# Designing a nanobody against an anti-sigma F factor antagonist

The target is the anti-sigma F factor antagonist from Bacillota.

Target sequence: MEIELKLVRKNLIVRLKGELDHHTASCFREEVEREFEKEIAQNLVLNLGELTFMDSSGLGVILGRYRRITEKGGKVVVTNMQPQVERLYSLSGLQKIIPHYRREEEALRNL

Starting nanobody, numbered sequentially along the chain: EVQLVESGGGVVQPGGSLRLSCVASRITKSLEFMAWYRQTPGNQRDWLATIFLGFFNIYADSVKGRFTVSRDNAKNTVYLQMNSLRPEDTALYYCRDVDTPYWGQGTLVTVSS

Modelled complex:
């Protein structure tokens, strides 16, 4: 799994490539935690445009970031999901608390 | 492979209560995300609630405050407690692990006077 990080004001944009599952979830968690420890980022924009697979472990790690970030008053949004990832996301009901958008620009407008 | 069986459906009067059960068997891995859905004839399944092991539960607006999802890990069972039932809650109810690619037979709930 490849991770690209970009900080735009208080928004940490994280772009994932590959798979988010039980093998890769901890790497994602650690990278995001490391950036939030710098106390600059408030919100997370998670771009899944190049993510080809996700399972319940991936859903769990996203939810874990949501809990930590919202406890500090931040927001979490997801963007660019491929159809197979979006189906899992919708089946889980997670969109009820973590909204998703087609593009990063749209997500940033709602932060 | 995991097998999920819904039960506890029946006929109840408006304002009544029912508790549905979702029993998992043949488990080969932890079932961390379990969800409830319902379906009326001719419609898609509607998501109702999800239980996240070690986190909080989430609910669709249509059932929030009336339905409660809970879990008994020792029995590999998830429950849906349905209170203040309305005629529009009449449906076939399904449970599912979010990773498992199949639906069970469901359990029928009928709310009528």
């Amino acid at each position: 799994m490849e991770i690209e990080l970009k900080l735009v004001r208080k928004n940490l944009i994280v772009r994932l490539k590959g798979e988010l599952d039980h093998h890769t979830a901890s790497c994602f968690r650690e990278e995001v935690e490391r950036e939030f420890e710098k106390e600059i980022a408030q919100n997370l924009v998670l771009n899944l445009g190049e993510l080809t697979f996700m399972d319940s472990s991936g859903l769990g790690v996203i939810l874990g970031r949501y809990r930590r970030i919202t406890e500090k008053g931040g927001k979490v949004v997801v963007t660019n999901m491929q159809p197979q990832v979006e189906r899992l996301y919708s089946l889980s009901g997670l969109q009820k608390i973590i909204p998703h958008y087609r593009r990063e620009e749209e997500a940033l407008r709602n932060l | 492979e995991v097998q999920l069986v819904e039960s506890g459906g029946g006929v109840v009067q408006p304002g009544g209560s029912l508790r549905l059960s979702c029993v998992a068997s043949r488990i080969t891995k932890s079932l961390e995300f379990m969800a409830w859905y319902r379906q009326t004839p001719g419609n898609q399944r509607d998501w109702l609630a999800t239980i996240f092991l070690g986190f909080f539960n989430i609910y669709a607006d249509s059932v929030k405050g009336r339905f409660t999802v809970s879990r008994d890990n020792a029995k590999n069972t998830v429950y849906l407690q349905m209170n203040s039932l309305r005629p529009e809650d009449t449906a076939l109810y399904y449970c599912r692990d979010v990773d498992t690619p199949y639906w069970g037979q469901g359990t029928l709930v009928t709310v009528s006077s």

All structures and binding outcomes here are computed predictions, with no measured affinities behind them.

## Candidate 1: F55K, I58V, D99Q

These mutations cause a large predicted loss against the starting design, which remains the reference. In CDR2, Phe55 lies against the target's Leu63, Gly64 and Arg67, whereas lysine makes only a backbone hydrogen bond to Arg67. The shorter Val58 keeps target Ile97 but loses Gly93, and the salt bridge from framework Asp61 to target Lys96 disappears. In CDR3, Gln99 preserves the aspartate's hydrogen bonds to target Ser56, so lost CDR2 packing is the likelier cause.

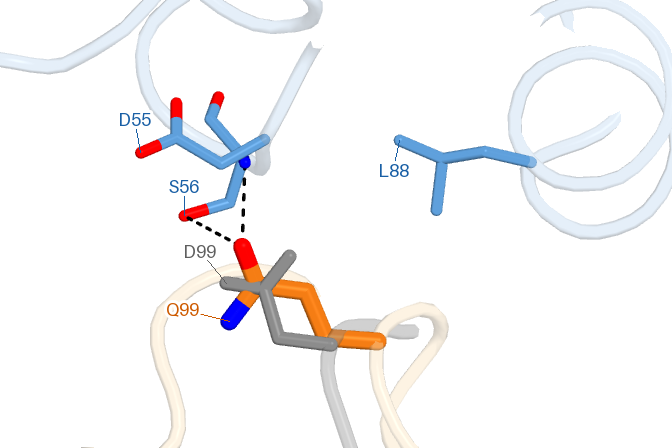
Close-up of D99Q near target Asp55, Ser56 and Leu88, with the old side chain gray, the new one orange and target residues blue. Here and below, any dashes link polar atoms that lie close in one sampled model; the text goes by what most predictions agree on, which may be fewer bonds.

## Candidate 2: F52Y, F56L, I58M

Predicted binding is greatly reduced. In CDR2, Tyr52 meets target Gly60 in place of Leu63, and Met58 trades target Gly93 for Leu63. Phe56 spans the target's Leu63, Tyr66 and Ile97, but leucine keeps only Leu63 and picks up Arg67. The binder's Phe55 also loses its packing, suggesting that the rings in this loop depend on one another for position.

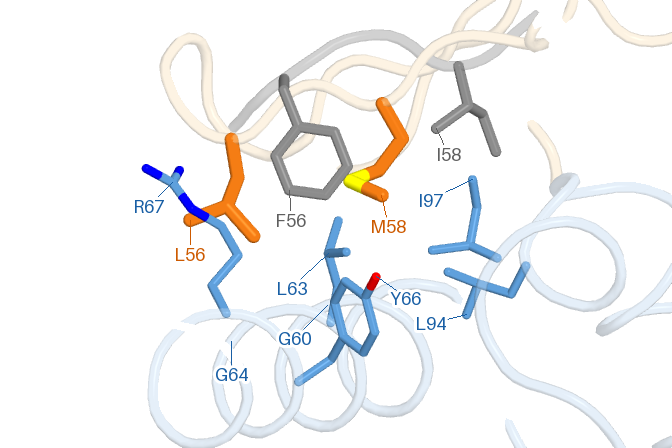
I58M and F56L beside target Leu63, Tyr66, Arg67 and Ile97.

## Candidate 3: F55Y, I58L, R96E

Predicted affinity is far lower, and the nanobody can no longer be placed reliably. In the reference, Phe55 and Ile58 cover helical target surface, while CDR3 Arg96 rests against target Leu91. The mutations add a hydroxyl, move a branch point and reverse a charge, and their effects cannot be separated here.

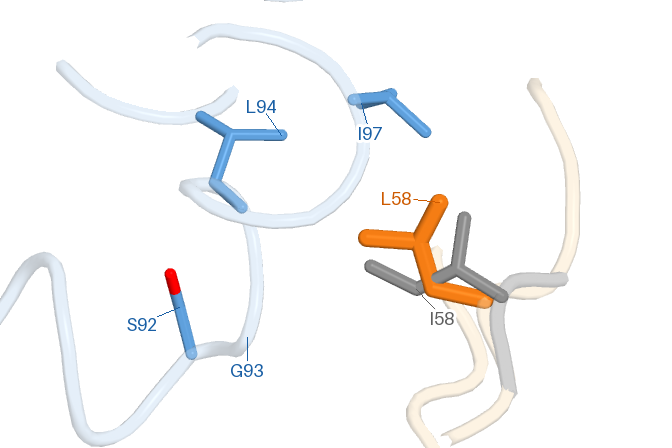
I58L overlaid on the reference pose, near target Gly93, Leu94 and Ile97.

## Candidate 4: T50N

This mutation alone brings a large predicted loss. In CDR2, Thr50 hydrogen-bonds to the backbone of target Ser92, but with asparagine the binding mode becomes uncertain. An amide can also form hydrogen bonds, so threonine's compact shape and the exact position of its hydroxyl probably matter.

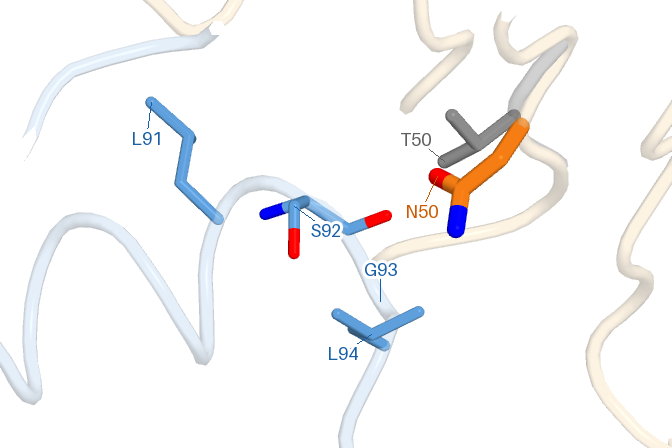
T50N overlaid on the reference pose, near target Leu91, Ser92 and Gly93.

## Candidate 5: F52R

Predicted binding is sharply reduced. Phe52 sits against target Leu63, whereas the arginine variant has no dependable placement. A flexible, charged side chain is probably a poor substitute for a nonpolar ring on this hydrophobic helix face.

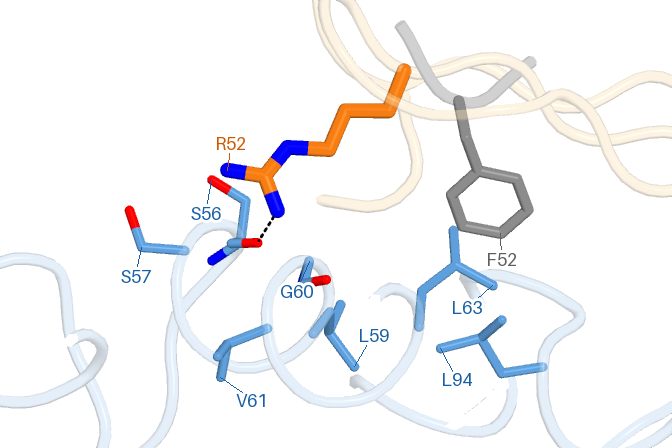
F52R among target Leu59, Gly60, Val61 and Leu63.

## Candidate 6: T50I, G54V, R96G

The result is a large predicted loss, with no trustworthy model of the complex. Isoleucine lacks the hydroxyl that Thr50 offers to target Ser92. Valine restricts the CDR2 backbone where Gly54 hydrogen-bonds to target Arg67, and glycine removes the Arg96 side chain from target Leu91. Any of these could contribute.

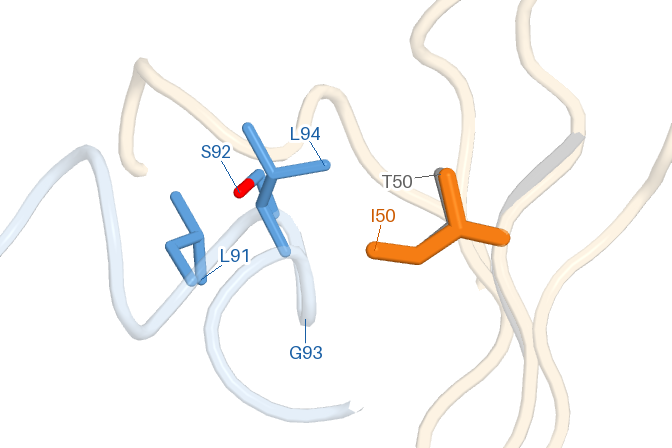
T50I overlaid on the reference pose, near target Ser92, Gly93 and Leu94.

## Candidate 7: T50Y

Predicted affinity is much lower, and the nanobody's position is again unresolved. Tyrosine has a hydroxyl, but carries it much farther out than Thr50 does. Together with the asparagine and isoleucine variants, this suggests that the backbone of target Ser92 favors a small partner with a hydroxyl close to the main chain.

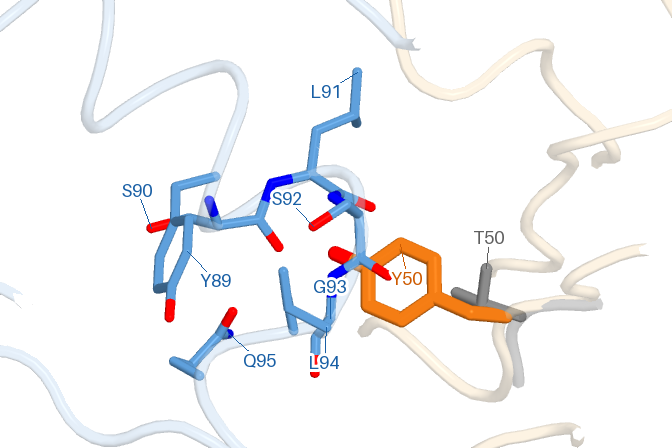
T50Y overlaid on the reference pose, beside target Tyr89 through Gln95.

## Candidate 8: F33I, F52L, V98L

Predicted binding is reduced. In CDR1, Ile33 retains the phenylalanine's contacts with target Ser56 and Leu59 but loses Gly60. Leu52 touches target Gly60 as well as Leu63, and CDR3 Leu98 adds target Leu91 to valine's contact with Ser92. However, binder Phe55 leaves target Leu63 and Gly64, and binder Ile58 leaves Gly93. Removing the rings may cost more than the new contacts return.

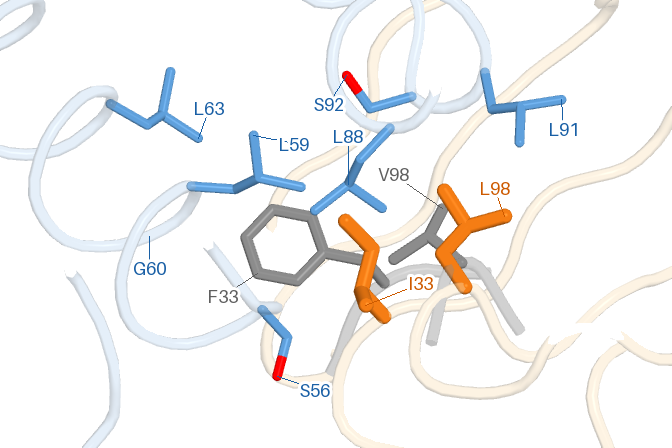
F33I and V98L near target Ser56, Leu59, Gly60, Leu91 and Ser92.

## Candidate 9: F33M, F52K, D99Y

This combination gives a predicted loss. Met33 keeps only target Leu59, and Lys52 moves from target Leu63 to Ser56 and Gly60. Tyr99 reaches farther than aspartate, touching target Asp55, Ser56, Leu59 and Leu88 and hydrogen-bonding to the Asp55 and Ser56 backbone. Elsewhere, binder Tyr37, Phe55 and Phe56 each give up some packing. The broader reach of Tyr99 apparently does not offset the other changes.

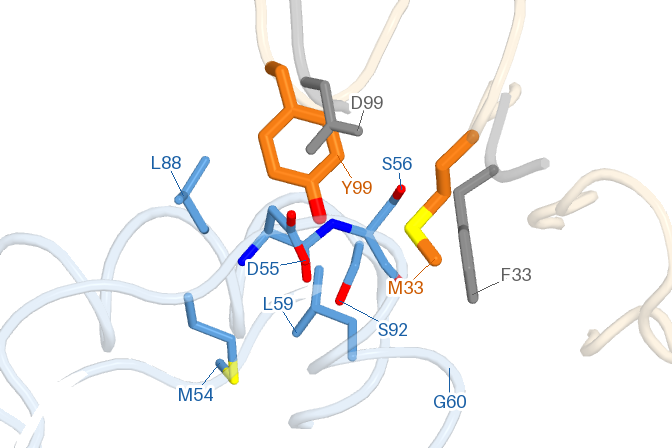
D99Y and F33M near target Asp55, Ser56, Leu59 and Leu88.

## Candidate 10: F56H

Predicted affinity falls steeply. Phe56 lies against the target's Leu63, Tyr66 and Ile97, while histidine merely grazes Arg67. Binder Arg96 also loses target Leu91. This single mutation suggests that a ring is not enough: the patch seems to need phenylalanine's larger, nonpolar face.

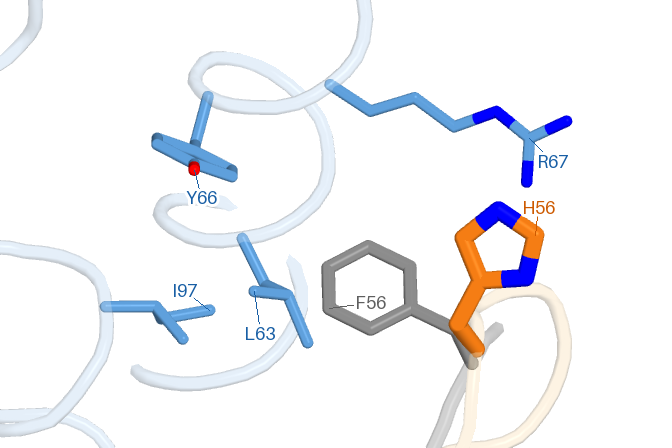
F56H beside target Leu63, Tyr66, Arg67 and Ile97.

## Candidate 11: F33W, G54Y, F56A

Predicted binding is greatly reduced. Trp33 loses target Gly60 but extends to Leu88, Leu91 and Ser92. Tyr54 makes no lasting contact, where glycine hydrogen-bonded to target Arg67, and Ala56 only brushes target Leu63 and Arg67. The salt bridge from binder Asp61 is lost too. Given candidate 10, removing Phe56 is a plausible cause, though it is not isolated here.

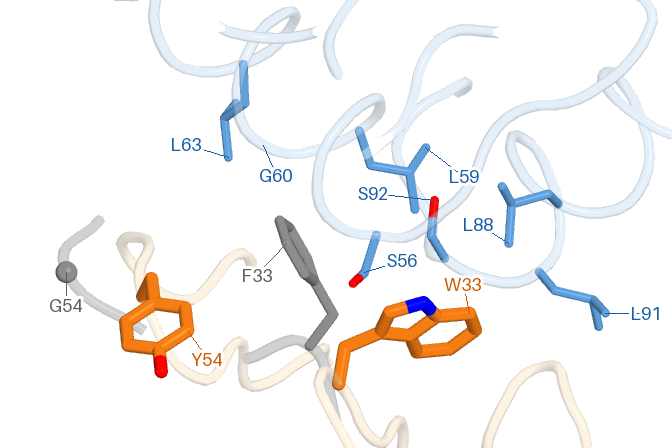
F33W and G54Y, with target Ser56, Leu59, Leu88, Leu91 and Ser92.

## Candidate 12: E32D, L53S, V98L

Predicted binding is improved, and this candidate becomes the reference. Binder positions 32 in CDR1 and 53 in CDR2 make no persistent target contact before or after mutation. Leu98 keeps valine's contact with target Ser92 and reaches Leu91, a natural partner for a longer nonpolar side chain. Binder Phe33 gains target Leu63, while Trp47 and Phe52 gain target Ser92.

V98L is the most visible change, but it also appears in the loss of candidate 8, which lacks the rings at 33 and 52. Asp32 and Ser53 may help indirectly by shaping their loops, so the credit belongs to the set.

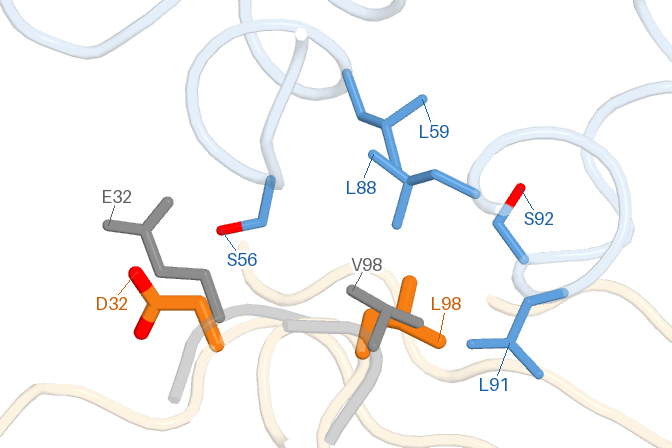
V98L and E32D, with target Ser56, Leu59, Leu88, Leu91 and Ser92.

## Candidate 13: F55Y

Predicted affinity is higher, so Tyr55 joins Asp32, Ser53 and Leu98 in the new reference. In the previous one, Phe55 covers target Gly60, Leu63, Gly64 and Arg67, with a backbone hydrogen bond to Arg67. Tyrosine lies over Gly60, Val61 and Gly64 instead. Binder Phe52 gains target Leu59, framework Trp47 hydrogen-bonds to the backbone of target Ser92, and binder Phe33 trades target Leu59, Gly60 and Leu63 for Ser57.

Glycines leave a shallow surface on a helix that suits a flat ring. The new hydroxyl has no evident target partner, so the gain may come from the resettled interface. F55Y is also part of candidate 3, where its companion mutations or the different background may explain the loss.

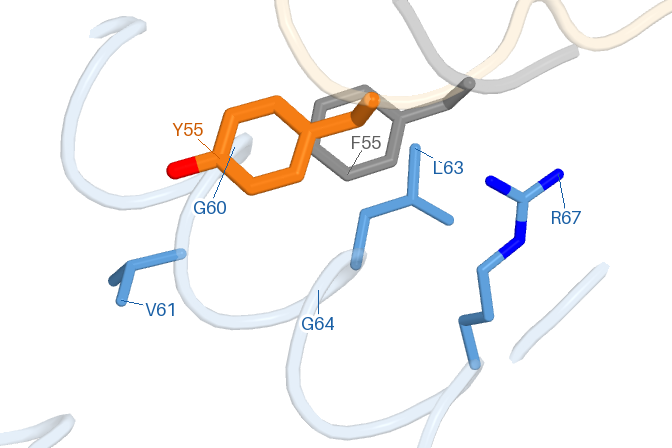
F55Y against target Gly60, Val61, Leu63, Gly64 and Arg67.

## Candidate 14: F33S, I58L, D99Q

A large predicted loss follows. Phe33 covers target Ser56 and Ser57, but serine scarcely reaches Ser56. Leu58 keeps isoleucine's contacts with target Leu63, Leu94 and Ile97. Gln99 touches target Asp55 and retains the hydrogen bond to the Ser56 backbone, but loses the one to its side chain. Binder Phe52 and Leu98 also lose contacts. The weakened grip around target Ser56 is the likeliest explanation.

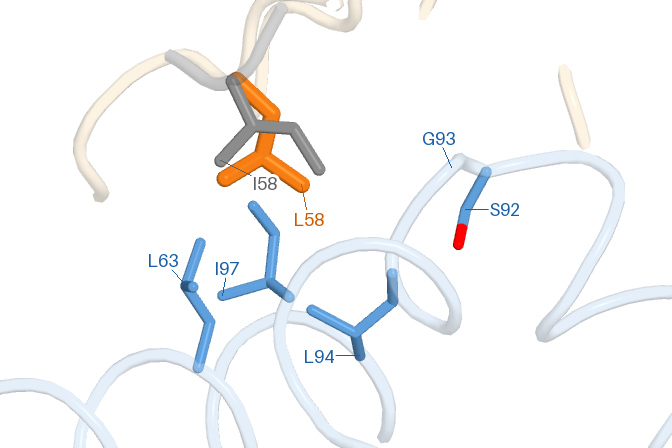
I58L near target Leu63, Leu94 and Ile97.

## Candidate 15: Y55W

Predicted binding is reduced. Tryptophan gives up tyrosine's place over target Gly60, Val61 and Gly64 and makes only slight contact with Arg67. Binder Phe52 slides from target Leu59 and Gly60 toward Ser92 and Leu94. The fused ring system may be too bulky to settle where a single ring fits.

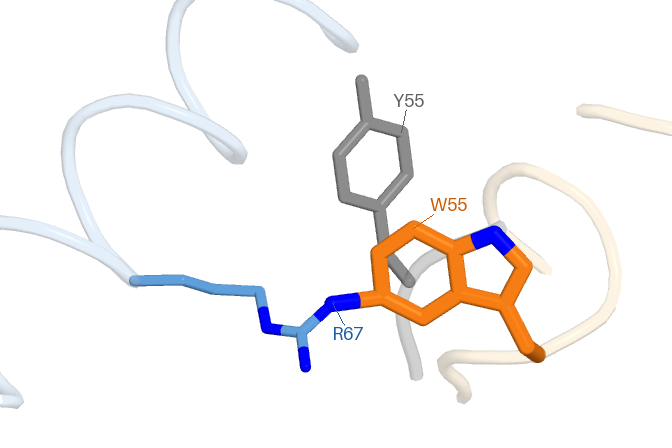
Y55W near target Arg67, with the previous binder overlaid on the new pose.

## Candidate 16: L98R

Predicted affinity is far lower, and the nanobody shifts on the target. Leu98 nestles against target Ser56, Leu91 and Ser92, whereas arginine reaches to the target's Phe53 and Leu88. Binder Phe33 moves onto target Leu91 and Ser92, while binder Phe52 loses target Gly60 and Tyr55 loses Val61. This site accommodates valine and leucine, so arginine is probably too long and too polar.

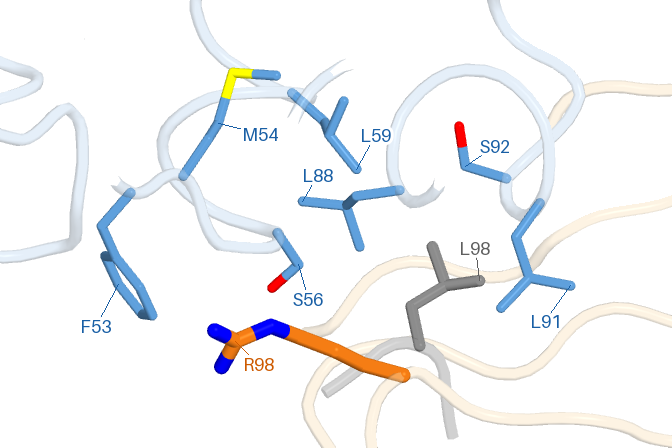
L98R near target Phe53, Ser56, Leu88, Leu91 and Ser92.

## Candidate 17: Y55N, R96L, D99M

The predicted loss is large, and the reference stays. Asn55 has no stable contact where tyrosine covered the target helix. Leu96 touches target Leu91, as arginine did. Met99 meets target Asp55 and Leu88 but gives up the aspartate's hydrogen bonds to Ser56. Binder Tyr37 and Phe56 lose some packing too. The missing ring and hydrogen bonds probably both contribute.

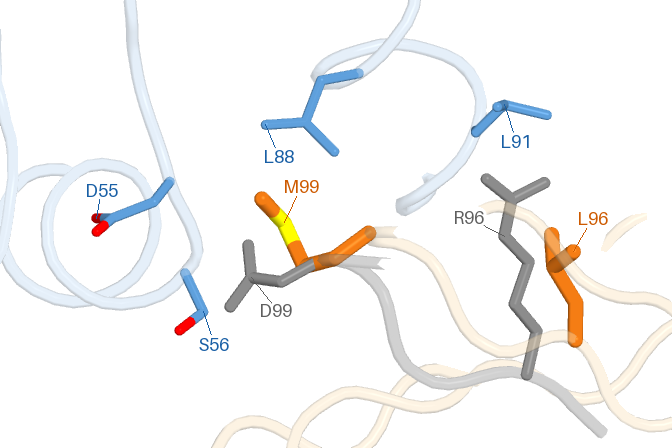
D99M and R96L near target Asp55, Ser56, Leu88 and Leu91.

## The final design

Candidate 13 is the best overall, carrying E32D, L53S, F55Y and V98L. Its predicted binding is greatly improved over the start, and its interface is modelled with confidence.

Final sequence: EVQLVESGGGVVQPGGSLRLSCVASRITKSLDFMAWYRQTPGNQRDWLATIFSGYFNIYADSVKGRFTVSRDNAKNTVYLQMNSLRPEDTALYYCRDLDTPYWGQGTLVTVSS

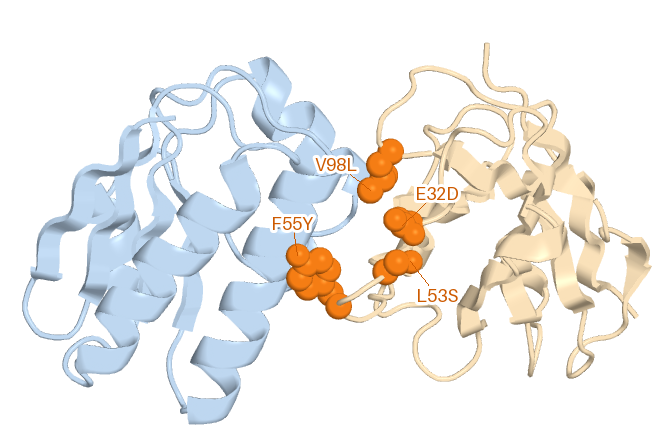
The whole final complex, with the target pale blue, the binder pale orange and the side chains that differ from the start as orange spheres.

## What this target wants from a binder

The predictions favor aromatic cover for the target helix running from Ser56 to Arg67. The binder supplies Phe52 over target Leu59, Gly60 and Leu63, Tyr55 over Gly60, Val61 and Gly64, and Phe56 over Leu63, Tyr66 and Arg67. Binder Phe33 covers the start of the helix, though its replacements are tested only in combinations.

Around target Leu91 to Ile97, the favored partners include compact nonpolar side chains: binder Leu98 against Leu91 and Ser92, and Ile58 against Leu94 and Ile97. Binder Tyr37, Trp47, Arg96 and Trp103 complete this patch.

The predictions also favor precisely placed hydrogen bonds. Binder Thr50 and Trp47 engage the backbone of target Ser92, and Tyr37 that of Leu91. Binder Asp99 holds target Ser56, and every candidate that replaces it has lower predicted affinity, although always alongside other mutations.

The clearest changes to avoid are asparagine or tyrosine at binder position 50, arginine at 52 or 98, tryptophan at 55 and histidine at 56. The predicted gains come from modest mutations that keep the aromatic rings and polar anchors while refining the fit around them.